User: The target is a type IV toxin-antitoxin system AbiEi family antitoxin from Adlercreutzia equolifaciens.

Target sequence: DQIPATRMVSGSSFVRVSTVGATMLDVAADPDLSGGLDNAATVIAELAWENNRFMDDVLTAAPAHSAAAVRRLGWILEHVAEIDGLDDLARASTKKGASPSYLSPNAPRGGSLNVRWNIFMNKEVDPDI

Starting minibinder: SPLPPRINIIINIRLPDGGALVVRAIRDVPDPDDPEEVAAEVERVLREALELIPDPEGVRARVYVFQLN

The two are predicted to dock like this:
Amino acid sequence: DQIPATRMVSGSSFVRVSTVGATMLDVAADPDLSGGLDNAATVIAELAWENNRFMDDVLTAAPAHSAAAVRRLGWILEHVAEIDGLDDLARASTKKGASPSYLSPNAPRGGSLNVRWNIFMNKEVDPDI
Amino acid sequence: SPLPPRINIIINIRLPDGGALVVRAIRDVPDPDDPEEVAAEVERVLREALELIPDPEGVRARVYVFQLN
């Protein structure tokens, strides 16, 4: 199988081609590009349900992504997509450091701390699933 | 809004051999509430992506579109 790469199409726009797992991390990193956290969670969950071998790609891409991206993805996969087998991703999350992240990049700070993902639950997620 | 209307297009592509790719594009669109304009831009993105795939026959795609701004 060929590894996809980002391509610049022309003019003022481009088309990006990437693996399913790398896309999950990109969506988690900037939920606003998907129309907000609820929509981002929907996209991630549906990608996970349609593709049963995404985790190796996620783990391969995780070192290049922020703590927030990895932690949001982990929480969404566990609680929205209901995926098992997330211990390796949780370990990757731990390697991002001790300071917690926030589930929503735009909502007021607050909420309880999810210890497993080291992320403050500062916004409820209500995906359209 | 002073910024031009934009949409984020995400296409999950299933290859005939069981592989999968995701195509992402952000495009300016004159009226993001007009489903025909949005569909035309999605079609352009999909056709561009399929030109990059060696054997596009039998590809199945799911498309997500989100308005930005």

Advisor: All structures and binding effects discussed here are computed, not measured.

User: What do p.Asn8Ser and p.Leu68Gly do to the starting binder?

Advisor: The candidate ranks about the same, so the starting design remains the current lead. In the binder's first strand, Ser8 keeps the hydrogen bond that Asn8 makes to the backbone of target Leu33. Glycine in the binder's tail gives up Leu68's contact with that same leucine, which suggests the contact is dispensable.

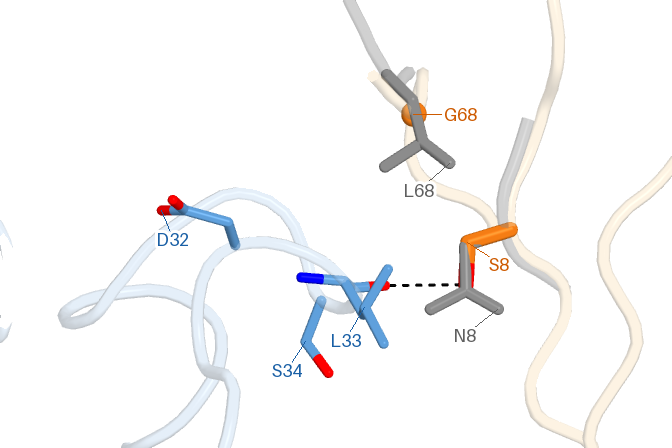
Edits p.Asn8Ser and p.Leu68Gly near target Asp32, Leu33 and Ser34, with old side chains gray, new ones orange and target residues blue. In every panel, a dashed line is a polar contact in that particular model; a bond that most other predictions lack is treated as absent in the text.

User: What about p.Asn12Ser, p.Val22Leu and p.Ala25Val?

Advisor: Together they are expected to hurt. In the current lead, first-strand Asn12 touches target Leu47 and hydrogen-bonds to Glu50. On the second strand, Val22 pairs backbones with target Ser18 and rests against Val20 and Thr23, while Ala25 meets target Val15. The candidate has no reliable modelled placement, so the cause is unclear.

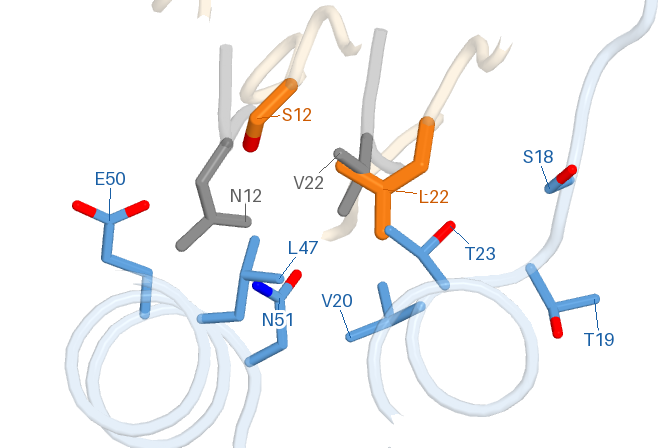
Edits p.Val22Leu and p.Asn12Ser with target Ser18, Val20, Thr23, Leu47 and Glu50.

User: And p.Ala20Leu with p.Val22Ser?

Advisor: This pair ranks lower, and its position on the target is uncertain. Binder Ala20, in the second strand, only grazes target Val20 and Asn51. Serine at 22 would put a polar group where valine offers a nonpolar surface to target Val20 and Thr23, a plausible cost, though Leu20 could also be responsible.

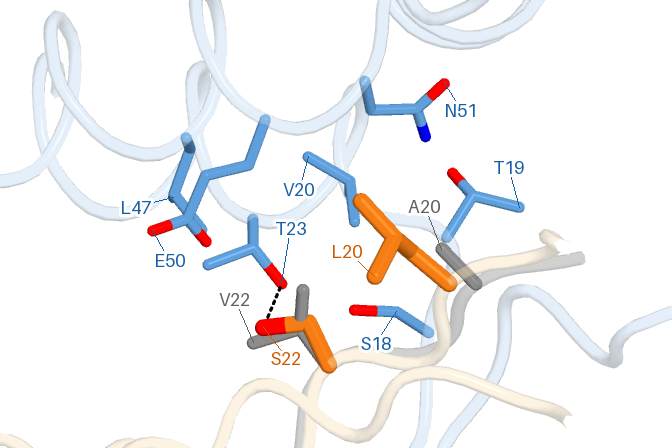
Edits p.Val22Ser and p.Ala20Leu among target Ser18, Val20, Thr23 and Asn51.

User: How do p.Pro4Leu and p.Arg14Ile fare?

Advisor: They are expected to help, and the candidate becomes the current lead. Binder loop position 4 makes no lasting target contact with either residue. In the first strand, Arg14's hydrogen bond to the backbone of target Glu50 gives way to Ile14 lying against that glutamate. Isoleucine suits strands, which may contribute, but the binder also shifts, and neither edit can take sole credit.

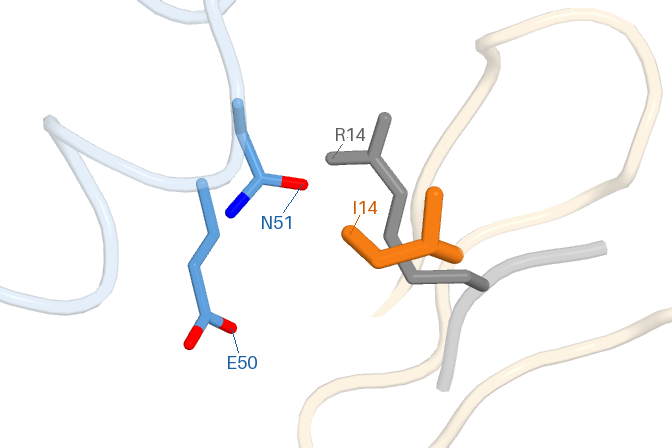
Edit p.Arg14Ile beside target Glu50 and Asn51.

User: What happens with p.Arg24His, p.Glu48Met and p.Phe66His?

Advisor: The candidate ranks lower, with no dependable docking. In the current lead, second-strand Arg24 forms a salt bridge with target Asp26, helix residue Glu48 touches target Val9, and third-strand Phe66 covers target Ser34, Asn39 and Val43. A smaller, more polar histidine may cover that last patch poorly, but the edits cannot be separated.

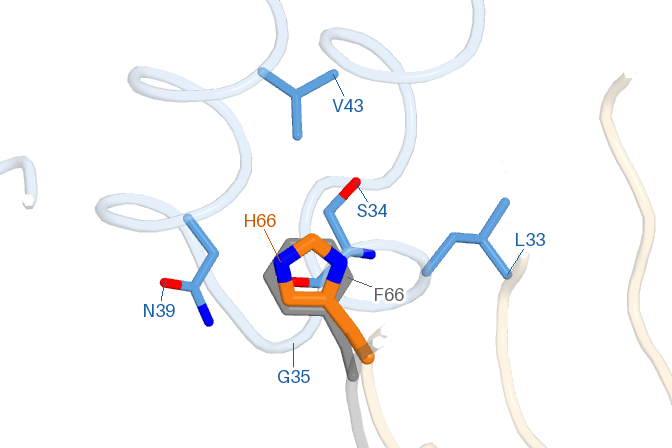
Edit p.Phe66His facing target Ser34, Asn39 and Val43.

User: What is predicted for p.Leu21Phe and p.Arg62Tyr?

Advisor: These edits are expected to hurt, and the model cannot place the binder with confidence. Second-strand Leu21 normally touches target Val17, and third-strand Arg62 forms salt bridges with target Glu46 and Glu50. Tyrosine cannot supply that positive charge, which may matter, as may the bulkier ring at 21.

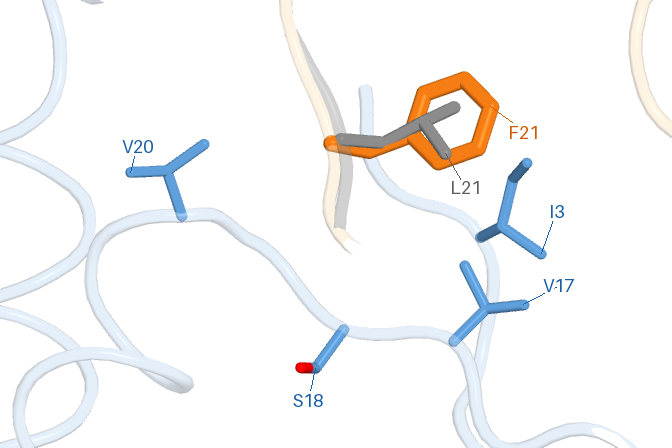
Edit p.Leu21Phe near target Ile3, Val17, Ser18 and Val20.

User: Where do p.Gly19Asp and p.Arg24Thr leave the design?

Advisor: It ranks far higher and becomes the current lead. At the start of the binder's second strand, Asp19 forms a salt bridge with target Arg53, where glycine had no stable contact. Thr24 keeps the backbone pairing with target Arg16, giving up the salt bridge to Asp26 but removing a positive charge from beside Arg16. Binder Arg60 also gains a salt bridge with target Glu50, and binder Asn12 moves its hydrogen bond from Glu50 to Asn51. Better charge matching is a likely explanation, with the credit shared.

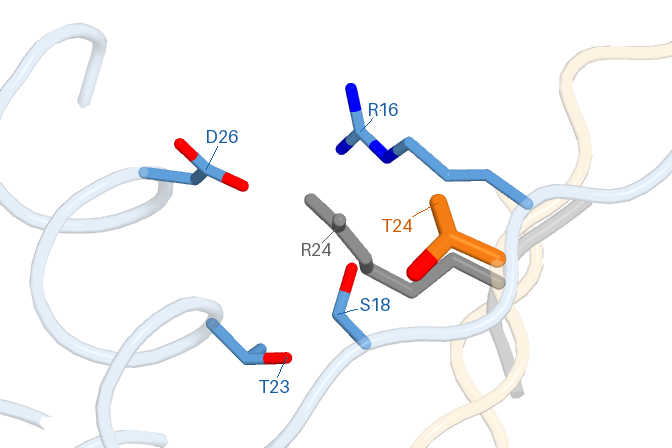
Edit p.Arg24Thr with target Arg16, Ser18, Thr23 and Asp26.

User: How about p.Gly18Lys, p.Val22Ile and p.Leu52Glu?

Advisor: This combination is expected to hurt badly, and no trustworthy arrangement emerges. In the current lead, binder Gly18 hydrogen-bonds through its backbone to target Arg53, so lysine would bring like charges together. Isoleucine might crowd Val22's place against target Val20 and Thr23, and glutamate puts a charge on the binder's helix where Leu52 brushes target Val17. Any of these could contribute.

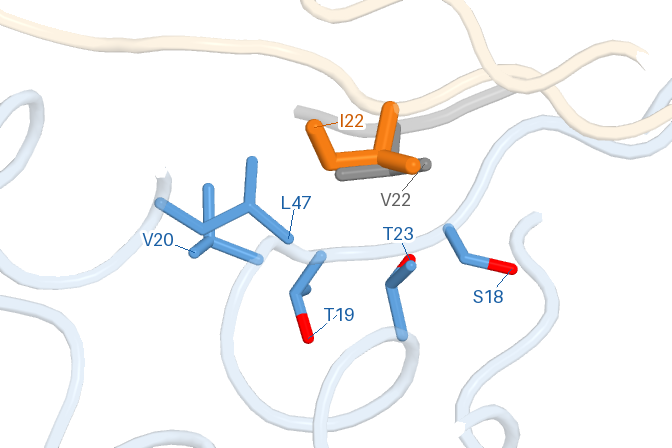
Edit p.Val22Ile among target Ser18, Val20, Thr23 and Leu47.

User: What comes of p.Leu52Val and p.Arg60Ala?

Advisor: The ranking is essentially unchanged, and the current lead stays. Binder Val52 touches target Arg7, where leucine grazed Val17, and third-strand Ala60 loses the salt bridge to target Glu50. Other contacts come and go, with binder Arg62 now leaning on target Glu46. The Arg60 bridge therefore seems optional here.

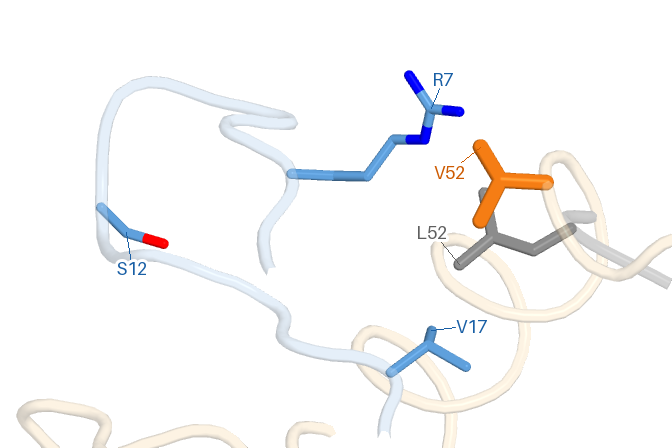
Edit p.Leu52Val with target Arg7, Ser12 and Val17.

User: And p.Pro5Arg with p.Thr24Arg?

Advisor: That candidate ranks much lower. Binder loop position 5 stays clear of the target either way. Arg24 regains the salt bridge to target Asp26 and adds a hydrogen bond to Ser18, but again sits close to target Arg16, and the binder shifts. Repulsion or crowding may outweigh the added contacts, though losing the loop's rigid proline could matter too.

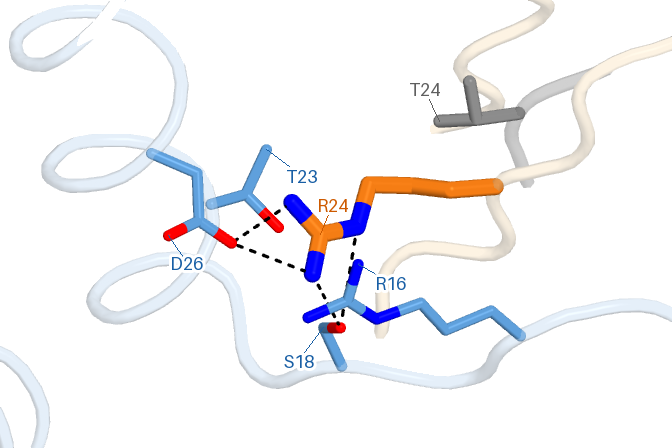
Edit p.Thr24Arg near target Arg16, Ser18 and Asp26.

User: What do p.Asp19Leu, p.Val22Ala and p.Arg27Pro do?

Advisor: These second-strand edits are expected to hurt greatly. Leu19 loses the salt bridge with target Arg53. Ala22 retains valine's partners with a smaller side chain. Pro27 merely skims target Ser13, losing Arg27's hydrogen bond to the backbone of target Phe14. The binder shifts, plausibly because polar anchors disappear from both ends of the strand.

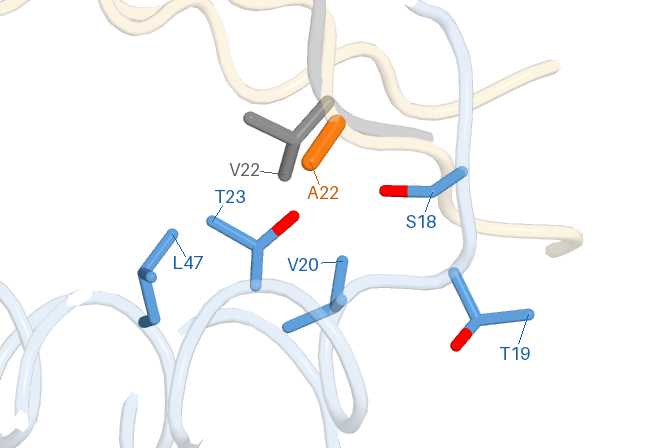
Edit p.Val22Ala beside target Ser18, Val20 and Thr23.

User: How does the design respond to p.Leu4His and p.Ala25Val?

Advisor: It ranks far lower. Binder His4, like leucine, makes no persistent target contact. Val25 presses against target Val15, which alanine only brushes in the current lead. The binder moves, and its Arg27 hydrogen-bonds to target Ser13 in place of the Phe14 backbone. Extra bulk at 25 may displace the strand, although His4's role is unresolved.

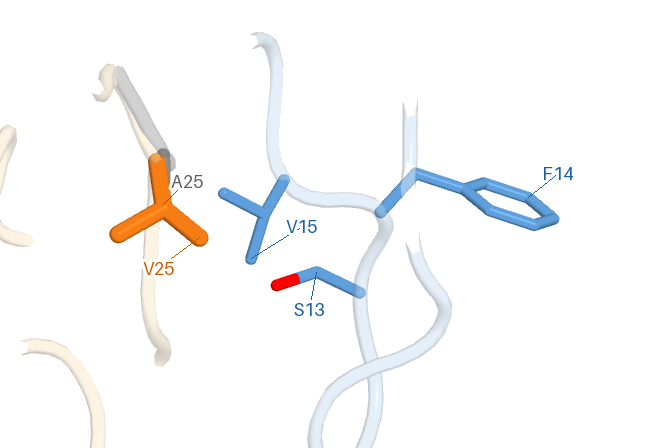
Edit p.Ala25Val next to target Ser13, Phe14 and Val15.

User: What about p.Asn12Tyr and p.Thr24Tyr?

Advisor: A much lower ranking follows. Binder Tyr12 touches target Val20, Leu47 and Glu50, but loses the hydrogen bond to Asn51. Tyr24 keeps the backbone pairing, spreads over target Arg16, Thr23 and Asp26, and hydrogen-bonds to Asp26. Meanwhile, binder Ile14 and Arg60 lose their contacts with target Glu50. The rings may be too large for these sites, despite reaching more of the target.

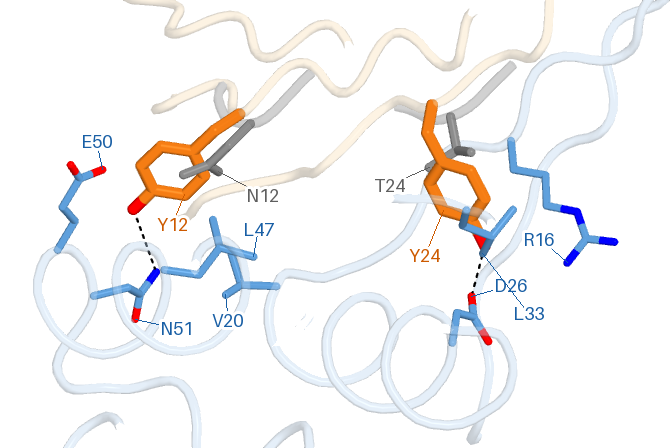
Edits p.Thr24Tyr and p.Asn12Tyr with target Arg16, Val20, Asp26, Leu47 and Glu50.

User: What is the outcome of p.Asn12Leu, p.Asp19Gly and p.Leu21Met?

Advisor: The set is expected to hurt considerably. Binder Leu12 lies against target Leu47 and Glu50, without asparagine's hydrogen bond to Asn51, and Met21 contacts target Val17 more fully than leucine does. Gly19 gives up the salt bridge to target Arg53. That loss is a reasonable suspect, since the candidate with Leu19 also falls sharply, but neither isolates it.

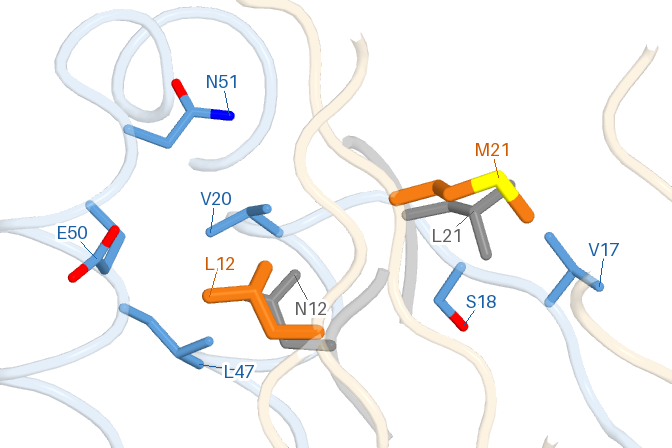
Edits p.Asn12Leu and p.Leu21Met near target Val17, Leu47, Glu50 and Asn51.

User: How do p.Ala20Lys and p.Tyr64Phe compare with the current lead?

Advisor: They rank far lower. Binder Lys20 reaches target Glu50 and Asn51 and hydrogen-bonds to the Glu50 backbone. Third-strand Phe64 still covers target Val43 and Glu46, but lacks the hydroxyl that bonds to Glu46. The binder shifts, and its Asn12, Ile14 and Arg60 lose contacts around Glu50 and Asn51. Either lysine's intrusion or the missing hydrogen bond could be responsible.

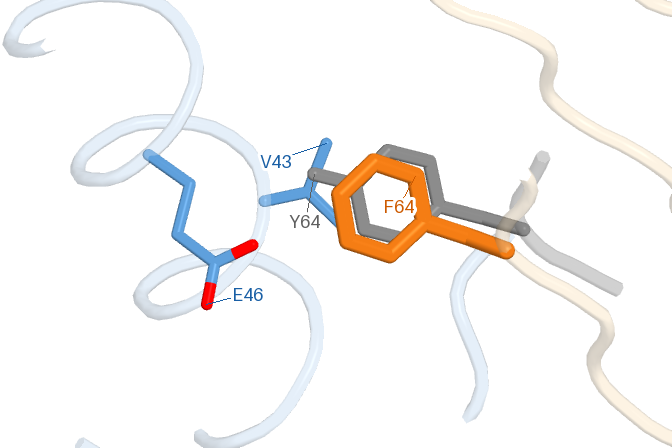
Edit p.Tyr64Phe against target Val43 and Glu46.

User: And p.Asn12Leu, p.Glu48Gln and p.Tyr64Trp?

Advisor: These are expected to help, making this candidate the current lead. Binder Trp64 keeps a hydrogen bond to target Glu46, probably through its ring NH, and extends the contact with Val43 and Glu46 to Leu47. Leu12 trades the Asn51 hydrogen bond for contact with target Leu47 and Glu50, while Gln48 touches target Val9 as glutamate did. Fuller nonpolar cover around Leu47 may explain the gain. Leu12 also appears in a much weaker candidate, so its own contribution is uncertain.

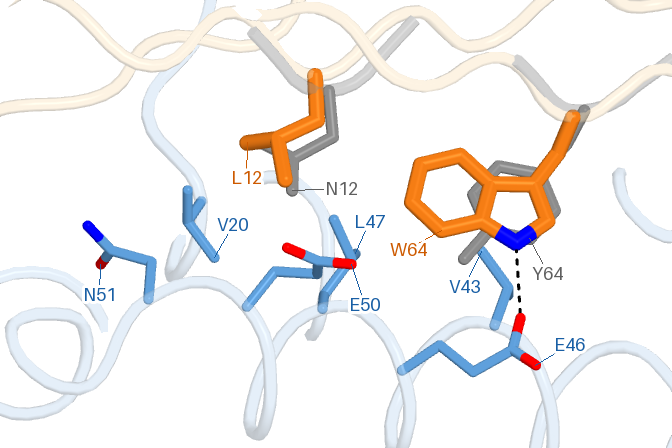
Edits p.Tyr64Trp and p.Asn12Leu with target Val43, Glu46, Leu47 and Glu50.

User: Which design is best overall?

Advisor: That last candidate, which ranks far higher than the start and has a confidently predicted interface. It carries p.Pro4Leu, p.Asn12Leu, p.Arg14Ile, p.Gly19Asp, p.Arg24Thr, p.Glu48Gln and p.Tyr64Trp.

Final sequence: SPLLPRINIIILIILPDGDALVVTAIRDVPDPDDPEEVAAEVERVLRQALELIPDPEGVRARVWVFQLN

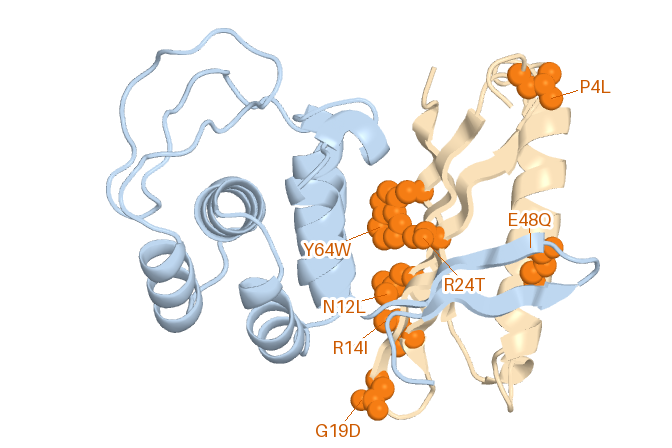
The final complex, with the target pale blue, the binder pale orange and side chains that differ from the start as orange spheres.

User: What does this target want from a binder?

Advisor: The predictions favor a binder strand that pairs with target Arg16 and Ser18 through compact residues, Val22 and Thr24. At one end, acidic Asp19 meets target Arg53, and at the other, Arg27 bonds to the target's Phe14 backbone. Against the target's helix, they favor Arg62 for Glu46 and Glu50, an aromatic hydrogen-bond donor such as Trp64 for Val43, Glu46 and Leu47, and Phe66 beside Val43, with leucine accommodated at 12. The contacts of binder Arg60 and Leu68 appear less important.

Because edits come in groups, the cautions are inferences. The predictions disfavor replacing binder Val22 or Asp19, enlarging Ala20 or Ala25, placing large side chains at 24, and bringing positive charge near target Arg16 or Arg53. Added contacts alone do not reliably improve predicted binding.